# Fitting an antibody to a DUF234 domain-containing protein

The binder covers a patch of a DUF234 domain-containing protein where strands, adjoining loops and a little helix present a mix of aromatic, aliphatic and polar side chains. It is an antibody Fv, numbered sequentially along each chain. Binder residues are marked heavy-chain or light-chain, and all others belong to the target.

Target: MFRFTKIGKWWHKDKEIDILALNEKTKEILFAECKWQNKVNALKIAKELAEKTQYVQWHNNKRKETFAIFAKSFSKRINEYEGRKVYCFDLKDLENYWKIFKRKINSGVANLLYN

Starting binder: VH: QVQLQESGPGLVKPSETLSLTCTVSGGSISNRRASWGWIRQPPGKGLEWIGSIYYSGITYYNPSLKSRVTISVDTSKNQFSLKMNSMTAADTAVYYCARMDGSSTIPSPYIMGFDDAYWGQGTLVTVSS VL: QSALTQPPSVSGAPGQRVAISCTGSSANIGDGNVVHWYQQLPRTAPKLLIYGNKFRASGVPDRFSGSQSGTSASLVITGLQPEDEADYFCQSYDYSLDSWVFGTGTKVTVL

Co-folded model of the target and the binder:
């Protein structure tokens, strides 16, 4: 399971990524988008993330990238994009994780969703 | 449209403290999409990054200079400042202030977007007795 | 003691192509950190020319292009013009120094 040491937002000019989480020891980085919409096309969001992440300067040749997409529901789900694992979380998934992870280990993700 | 202008003394004696101010016009120093930096260029030589300050007040310094450098911000005057202690002849340089684009709420000098830096005109600081 | 090395000078006649190398290491360009390029005209502050290895800053003509491979980057000027005579330097981040680093600079002379 991905364990991050830092979490936050990222922006550059008119580009934004809602969630950026990283582990400095493992050089793993998670990029995530929060779409408060139904019928989200995860392939489209992953393509947009891939274009934006090339502007994130952090161990670009050595890092392992993961994508996550949070939405009310999806019209299309994927589990991989250009060598990156993709996680798609809908409202039911988030309710299940919230119930299981009530003990504040991954509260950063939950806080970003309610913010 | 954003313009930056350095001000401060052009001559500093050895062992004294350099104090420079950068005045920002045409934009706000509290811009969440920018960081504000100091860079210097010794005569006839390359550029050296001194440090940067982020809109949150977080600062990042070149480790080779960190022990004698302080960067601060005065939002009421739309200015940021450089103090550098214990000046020597090796510190003689043109000092530039600059705006750098790219930012994150993660406090790290290596998590930045691409820079679209705007530079001041530069001010020559000579360290001489 | 620069982490990024450039040739001191290059020259070309008007209309020709010149290339400027920026040689780094695994701690900077080789770690995948992007390279920015600046143009410094005589007695002026540097201006951003290329950012993110290959993207032109606003108002920069398309005769300027950048690329990155391995631990090195390159700035290419095609159709060289008299106003291109300037100093050019690269910039990246170095994880071993924990600092932004600039290249040693290259003077372009138009013959």
């Amino acid at each position: 399971m991905f364990r991050f040491t830092k979490i936050g937002k990222w922006w550059h000019k008119d580009k934004e990524i809602d969630i950026l989480a990283l582990n400095e020891k493992t050089k793993e980085i998670l990029f995530a988008e929060c779409k408060w919409q139904n019928k989200v096309n995860a392939l489209k969001i992953a393509k947009e993330l891939a274009e934006k992440t090339q502007y994130v300067q952090w161990h670009n040749n050595k890092r392992k990238e993961t994508f996550a997409i949070f939405a009310k529901s999806f019209s299309k789900r994927i589990n991989e994009y250009e060598g990156r694992k993709v996680y798609c979380f809908d409202l039911k998934d988030l309710e299940n994780y919230w119930k299981i992870f009530k003990r504040k280990i991954n509260s950063g993700v939950a806080n970003l969703l309610y913010n | 449209q954003v313009q930056l202008q350095e001000s401060g003394p052009g001559l500093v004696k050895p062992s004294e403290t350099l104090s420079l101010t950068c005045t920002v016009s045409g934009g706000s120093i509290s811009n969440r999409r920018a960081s504000w930096g100091w860079i210097r260029q010794p005569p006839g030589k390359g550029l050296e990054w001194i440090g940067s300050i982020y809109y949150s007040g977080i600062t990042y310094y070149n480790p080779s200079l960190k022990s004698r450098v302080t960067i601060s911000v005065d939002t009421s005057k739309n200015q940021f400042s450089l103090k550098m202690n214990s000046m020597t002849a090796a510190d003689t340089a043109v000092y530039y202030c600059a705006r750098m684009d790219g930012s994150s709420t993660i406090p790290s000098p290596y998590i930045m977007g691409f820079d679209d830096a705007y530079w001041g005109q530069g001010t020559l600081v000579t360290v001489s007795s | 003691q620069s982490a990024l090395t450039q040739p001191p000078s290059v020259s070309g006649a008007p209309g020709q192509r010149v290339a400027i190398s920026c040689t780094g290491s695994s701690a900077n360009i080789g770690d995948g950190n992007v390279v920015h390029w600046y143009q410094q005209l005589p007695r002026t502050a540097p201006k951003l020319l290329i950012y993110g290895n290959k993207f032109r800053a606003s108002g920069v003509p398309d005769r300027f292009s950048g690329s990155q491979s391995g631990t090195s980057a390159s700035l290419v000027i095609t159709g060289l013009q008299p106003e291109d005579e300037a100093d050019y330097f690269c910039q990246s981040y170095d994880y071993s120094l924990d600092s932004w680093v600039f290249g040693t600079g290259t003077k372009v002379t138009v013959l």

Every structure and effect described here comes from computational prediction, not measurement.

## CDR-H3 along the strands

Problem: What does heavy-chain I106→M/Y110→H do in CDR-H3?

Solution: Computed binding stays about level, and the parent sequence, meaning the best design so far, is retained. Methionine covers the same K6, I7, G8 and L20 patch as isoleucine and also reaches L22. Histidine still rests on W58, trading tyrosine's hydrogen bond to E24 for one to W58.

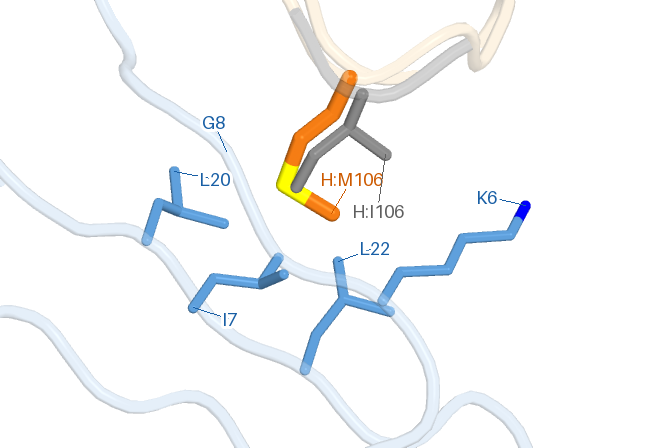
Heavy-chain I106→M, with the old side chain gray, the new one orange, and target K6, I7, G8, L20 and L22 blue. Here and below, any dashes link polar atoms that lie close in one sampled model; the text follows the consensus of the predictions, so the two can differ.

## Around the light-chain loops

Problem: How does light-chain N33→G fare in CDR-L1?

Solution: This candidate is a better predicted binder and becomes the parent sequence. Asparagine only grazes Q57, H59 and N60, and glycine only grazes N61. Nearby, however, light-chain I29 and G32 gain backbone hydrogen bonds to N61 and N60, while light-chain D31 moves its salt bridge from K62 to K27. Glycine's flexibility probably lets the two loops settle together.

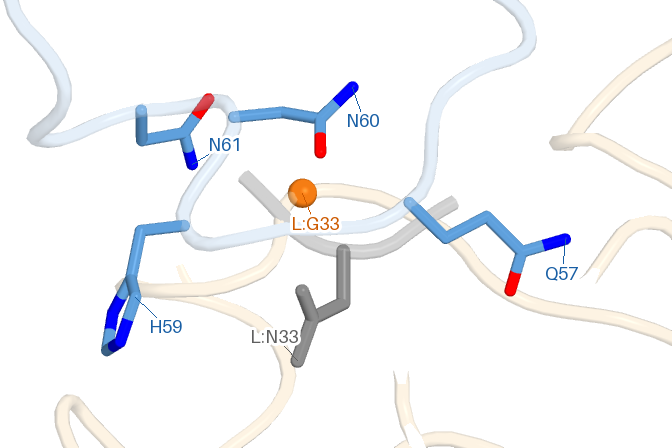
Light-chain N33→G beside target Q57, H59, N60 and N61.

Problem: What about heavy-chain F114→G in CDR-H3 with light-chain V34→P in CDR-L1?

Solution: The pair underperforms in silico and is dropped. Glycine gives up phenylalanine's faint contact with H12 and Q57. Proline keeps valine's contact with Q57 but not N60, and the new backbone bonds of light-chain I29 and G32 disappear. Either swap could be responsible.

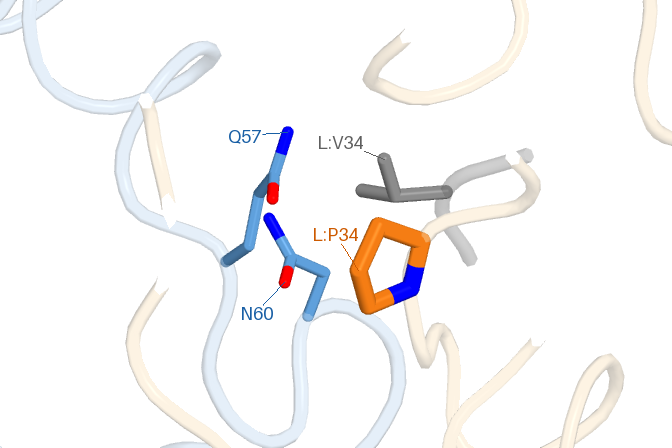
Light-chain V34→P with target Q57 and N60.

Problem: What follows from light-chain F55→I in CDR-L2?

Solution: Computed binding goes down, so phenylalanine stays. Its ring lies against Y55, whereas isoleucine finds no lasting contact. A flat aromatic face seems to suit this tyrosine better than a shorter, branched side chain.

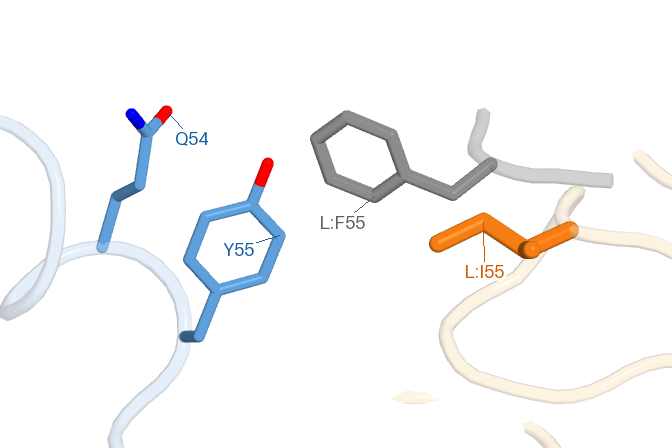
Light-chain F55→I near target Q54 and Y55.

## Between the tryptophans and the Q57 loop

Problem: Does heavy-chain G102→T in CDR-H3, with light-chain H36→S in CDR-L1, make a difference?

Solution: Predicted binding is about the same, and neither swap is kept. Threonine preserves glycine's hydrogen bond to W11, which needs only the backbone. Serine loses histidine's bond to Q57, while heavy-chain S103 gains one to the W11 backbone, perhaps compensating.

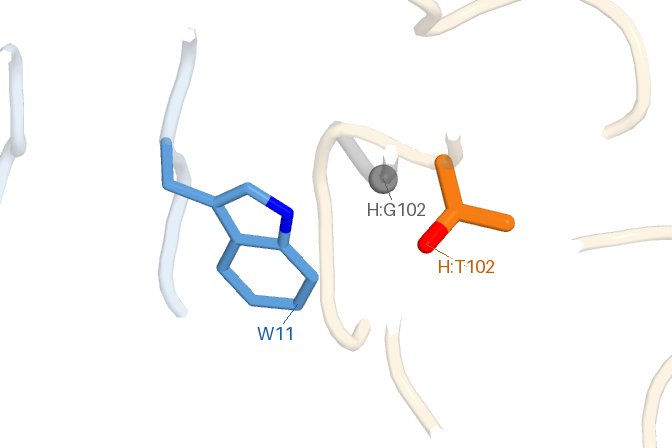
Heavy-chain G102→T next to target W11.

Problem: What happens when heavy-chain Y110→E puts a new charge in CDR-H3?

Solution: The swap is neutral in silico, and the parent sequence stands. Glutamate still leans on W58 but lacks the hydrogen bond to E24. As with histidine earlier, that bond appears dispensable.

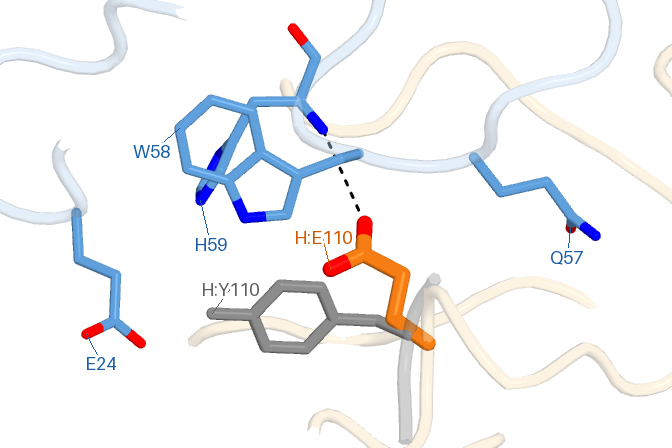
Heavy-chain Y110→E with target E24, Q57, W58 and H59.

Problem: How does heavy-chain G102→S do alongside light-chain V34→R?

Solution: This is a poorer predicted binder and is set aside. Serine maintains the backbone bond to W11. Arginine touches Q57 but leaves N60, and light-chain I29 and G32 again lose their backbone bonds. Disturbing this loop-to-loop pairing is a plausible cause, though neither swap is tested alone.

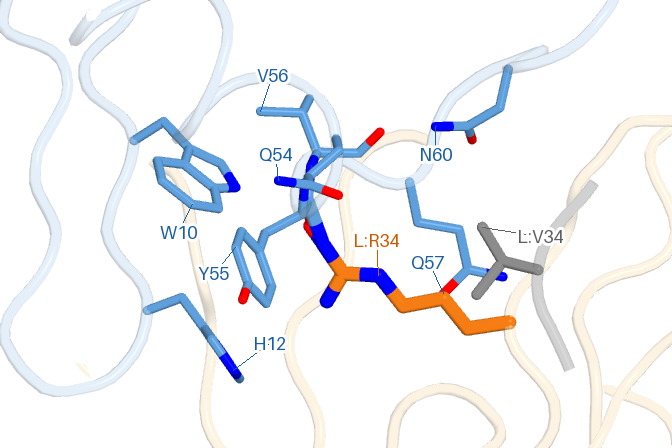
Light-chain V34→R among target residues including W10, H12, Q57 and N60.

Problem: What comes of heavy-chain G102→V/I111→F, both in CDR-H3?

Solution: Computed binding goes up sharply, making this the parent sequence. Where isoleucine meets only W58, phenylalanine spans W10, L20, L22 and W58. Valine keeps the backbone bond to W11. Filling that hydrophobic hollow with a ring probably explains much of the gain, although valine's share cannot be separated.

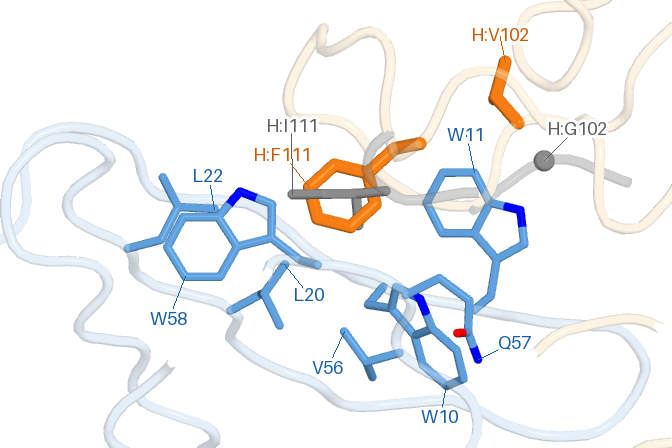
Heavy-chain G102→V/I111→F with target residues including W10, W11, L20, L22 and W58.

Problem: What is the effect of heavy-chain S104→D/Y110→H in the same loop?

Solution: The candidate is a far poorer predicted binder and is discarded. Aspartate stays against W10 but loses serine's hydrogen bond to the K9 backbone. Histidine bonds to W58 while giving up tyrosine's contacts with Q57 and H59. Histidine is tolerated in an earlier background, so suspicion falls on aspartate, whose charged side chain cannot donate a hydrogen bond.

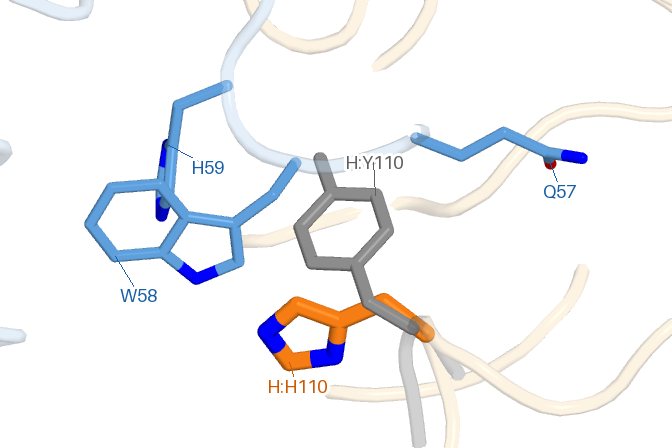
Heavy-chain Y110→H beside target Q57, W58 and H59.

Problem: What happens with heavy-chain R32→S in CDR-H1 plus light-chain V34→P?

Solution: The pair outperforms the parent sequence in silico and is carried forward. Neither arginine nor serine holds a steady contact here, and proline sits on Q57 as valine does, so direct contacts do not explain the gain. Elsewhere, light-chain S26 and G30 gain backbone bonds to K62 and N61, and light-chain D31 settles on H59. This time proline arrives without any loss of CDR-L1 backbone bonds, suggesting that its effect depends on the surrounding sequence.

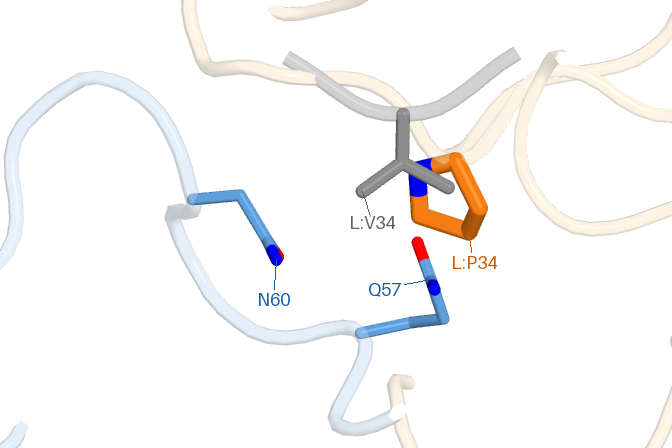
Light-chain V34→P alongside target Q57 and N60.

## The strand edge and neighbouring leucines

Problem: How does CDR-H3 respond to heavy-chain S103→Y/S104→G?

Solution: Together these swaps are expected to hurt, and they are left out. Tyrosine keeps the backbone pairing with W11 and adds contact with H12. Glycine loses serine's bond to K9 and its close fit on W10. Both candidates that replace heavy-chain S104 lose that bond and do worse, which points to the hydroxyl without isolating it.

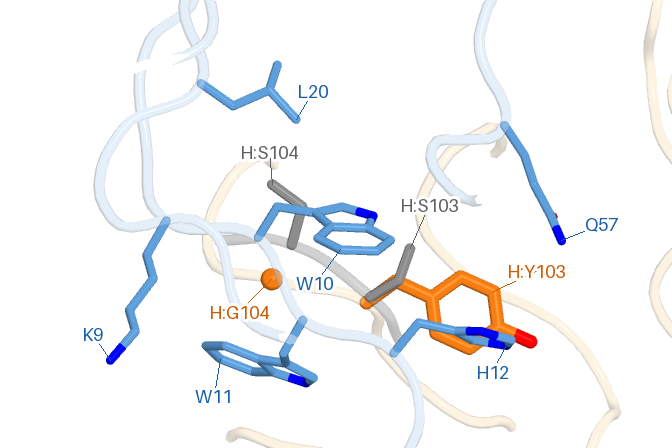
Heavy-chain S103→Y/S104→G near target residues including K9, W10, W11 and H12.

Problem: What about heavy-chain R33→Y/F111→W, in CDR-H1 and CDR-H3?

Solution: Computed binding goes down, leaving the parent sequence in place. Tyrosine lies on W11 just as arginine does. Tryptophan retains L20, L22 and W58, adds V56 and bonds to the Q57 backbone, but loses W10. Light-chain Y95 also loses its bonds to K27 and K62. The larger ring may shift the fit, though either swap could contribute.

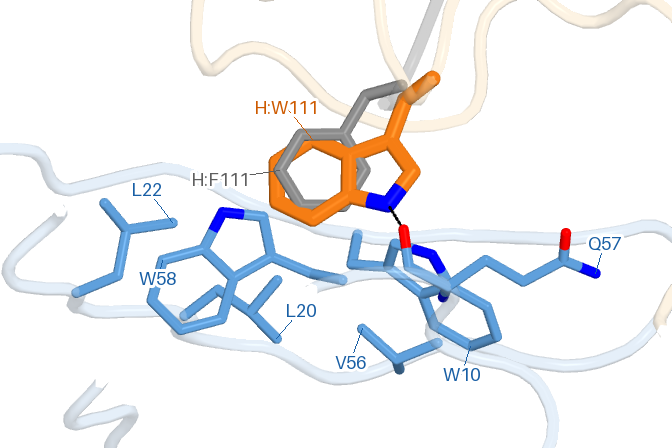
Heavy-chain F111→W amid target W10, L20, L22, V56, Q57 and W58.

Problem: What results from heavy-chain S103→D with light-chain S26→N in CDR-L1?

Solution: Predicted binding hardly moves, and the pair is not adopted. Aspartate pairs with W11 through its backbone, as serine does, so the side chain may matter little. Light-chain positions 26 and 95 lose their bonds to K62 at no evident net cost.

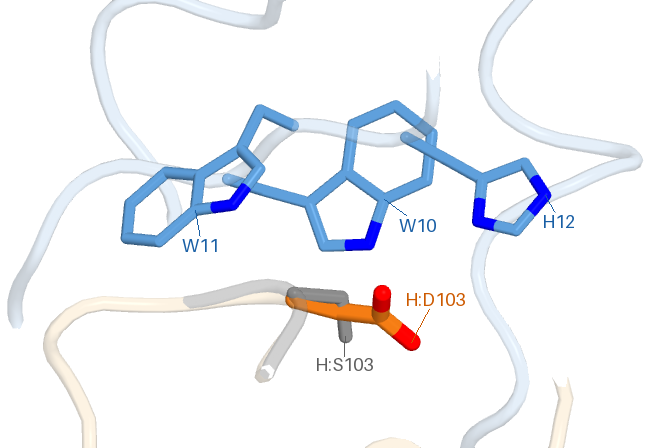
Heavy-chain S103→D beside target W10, W11 and H12.

Problem: What does heavy-chain I106→R do in CDR-H3?

Solution: It underperforms by a wide margin in silico and is not kept. Isoleucine nestles against K6, I7, G8, L20 and L22, while arginine merely brushes I7 and G8. Given that methionine is tolerated, this patch seems to accept different nonpolar shapes but resist burying a charge.

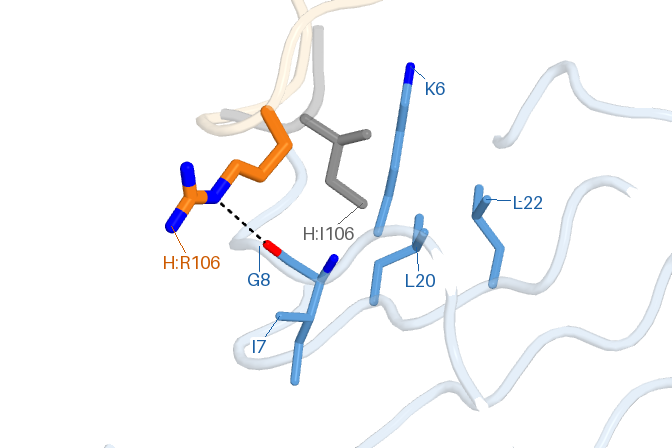
Heavy-chain I106→R with target K6, I7, G8, L20 and L22.

## The whole interface

The best design combines heavy-chain R32→S/G102→V/I111→F with light-chain N33→G/V34→P. It is a far better predicted binder than the start, with a confidently modelled interface.

Final binder: VH: QVQLQESGPGLVKPSETLSLTCTVSGGSISNSRASWGWIRQPPGKGLEWIGSIYYSGITYYNPSLKSRVTISVDTSKNQFSLKMNSMTAADTAVYYCARMDVSSTIPSPYFMGFDDAYWGQGTLVTVSS VL: QSALTQPPSVSGAPGQRVAISCTGSSANIGDGGPVHWYQQLPRTAPKLLIYGNKFRASGVPDRFSGSQSGTSASLVITGLQPEDEADYFCQSYDYSLDSWVFGTGTKVTVL

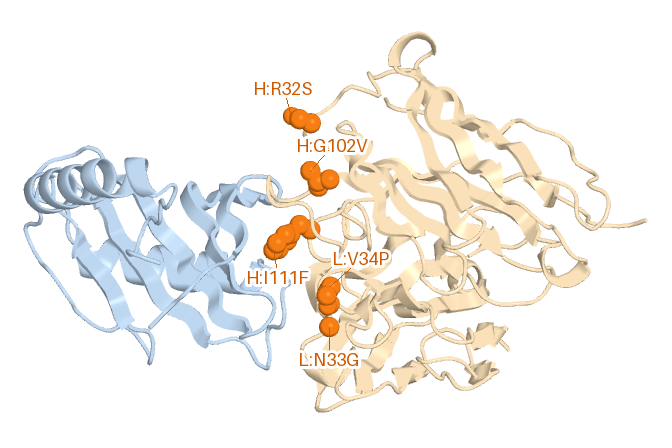
The final complex, with the target pale blue, the binder pale orange and side chains that differ from the start as orange spheres.

The predictions favor a CDR-H3 that hydrogen-bonds along the K9 to W11 strand through heavy-chain positions 102 to 105, with valine at 102 and serine's small hydroxyl at 104. They also favor nonpolar cover for the neighbouring surface: isoleucine or methionine at heavy-chain 106, and phenylalanine at heavy-chain 111 among W10, L20, L22 and W58. Heavy-chain 110 appears more forgiving, since every side chain tried there still reaches W58.

In the light chain, the predictions favor an aromatic ring at 55 against target Y55, and glycine at 33 in a loop whose backbone pairs with target N60 and N61. Proline at light-chain 34 fits when the loop's backbone bonds survive. The changes to avoid are arginine at heavy-chain 106 and loss of the ring at light-chain 55. Paired swaps also argue, less firmly, against removing the heavy-chain S104 hydroxyl, enlarging heavy-chain 111 to tryptophan, or placing arginine at light-chain 34.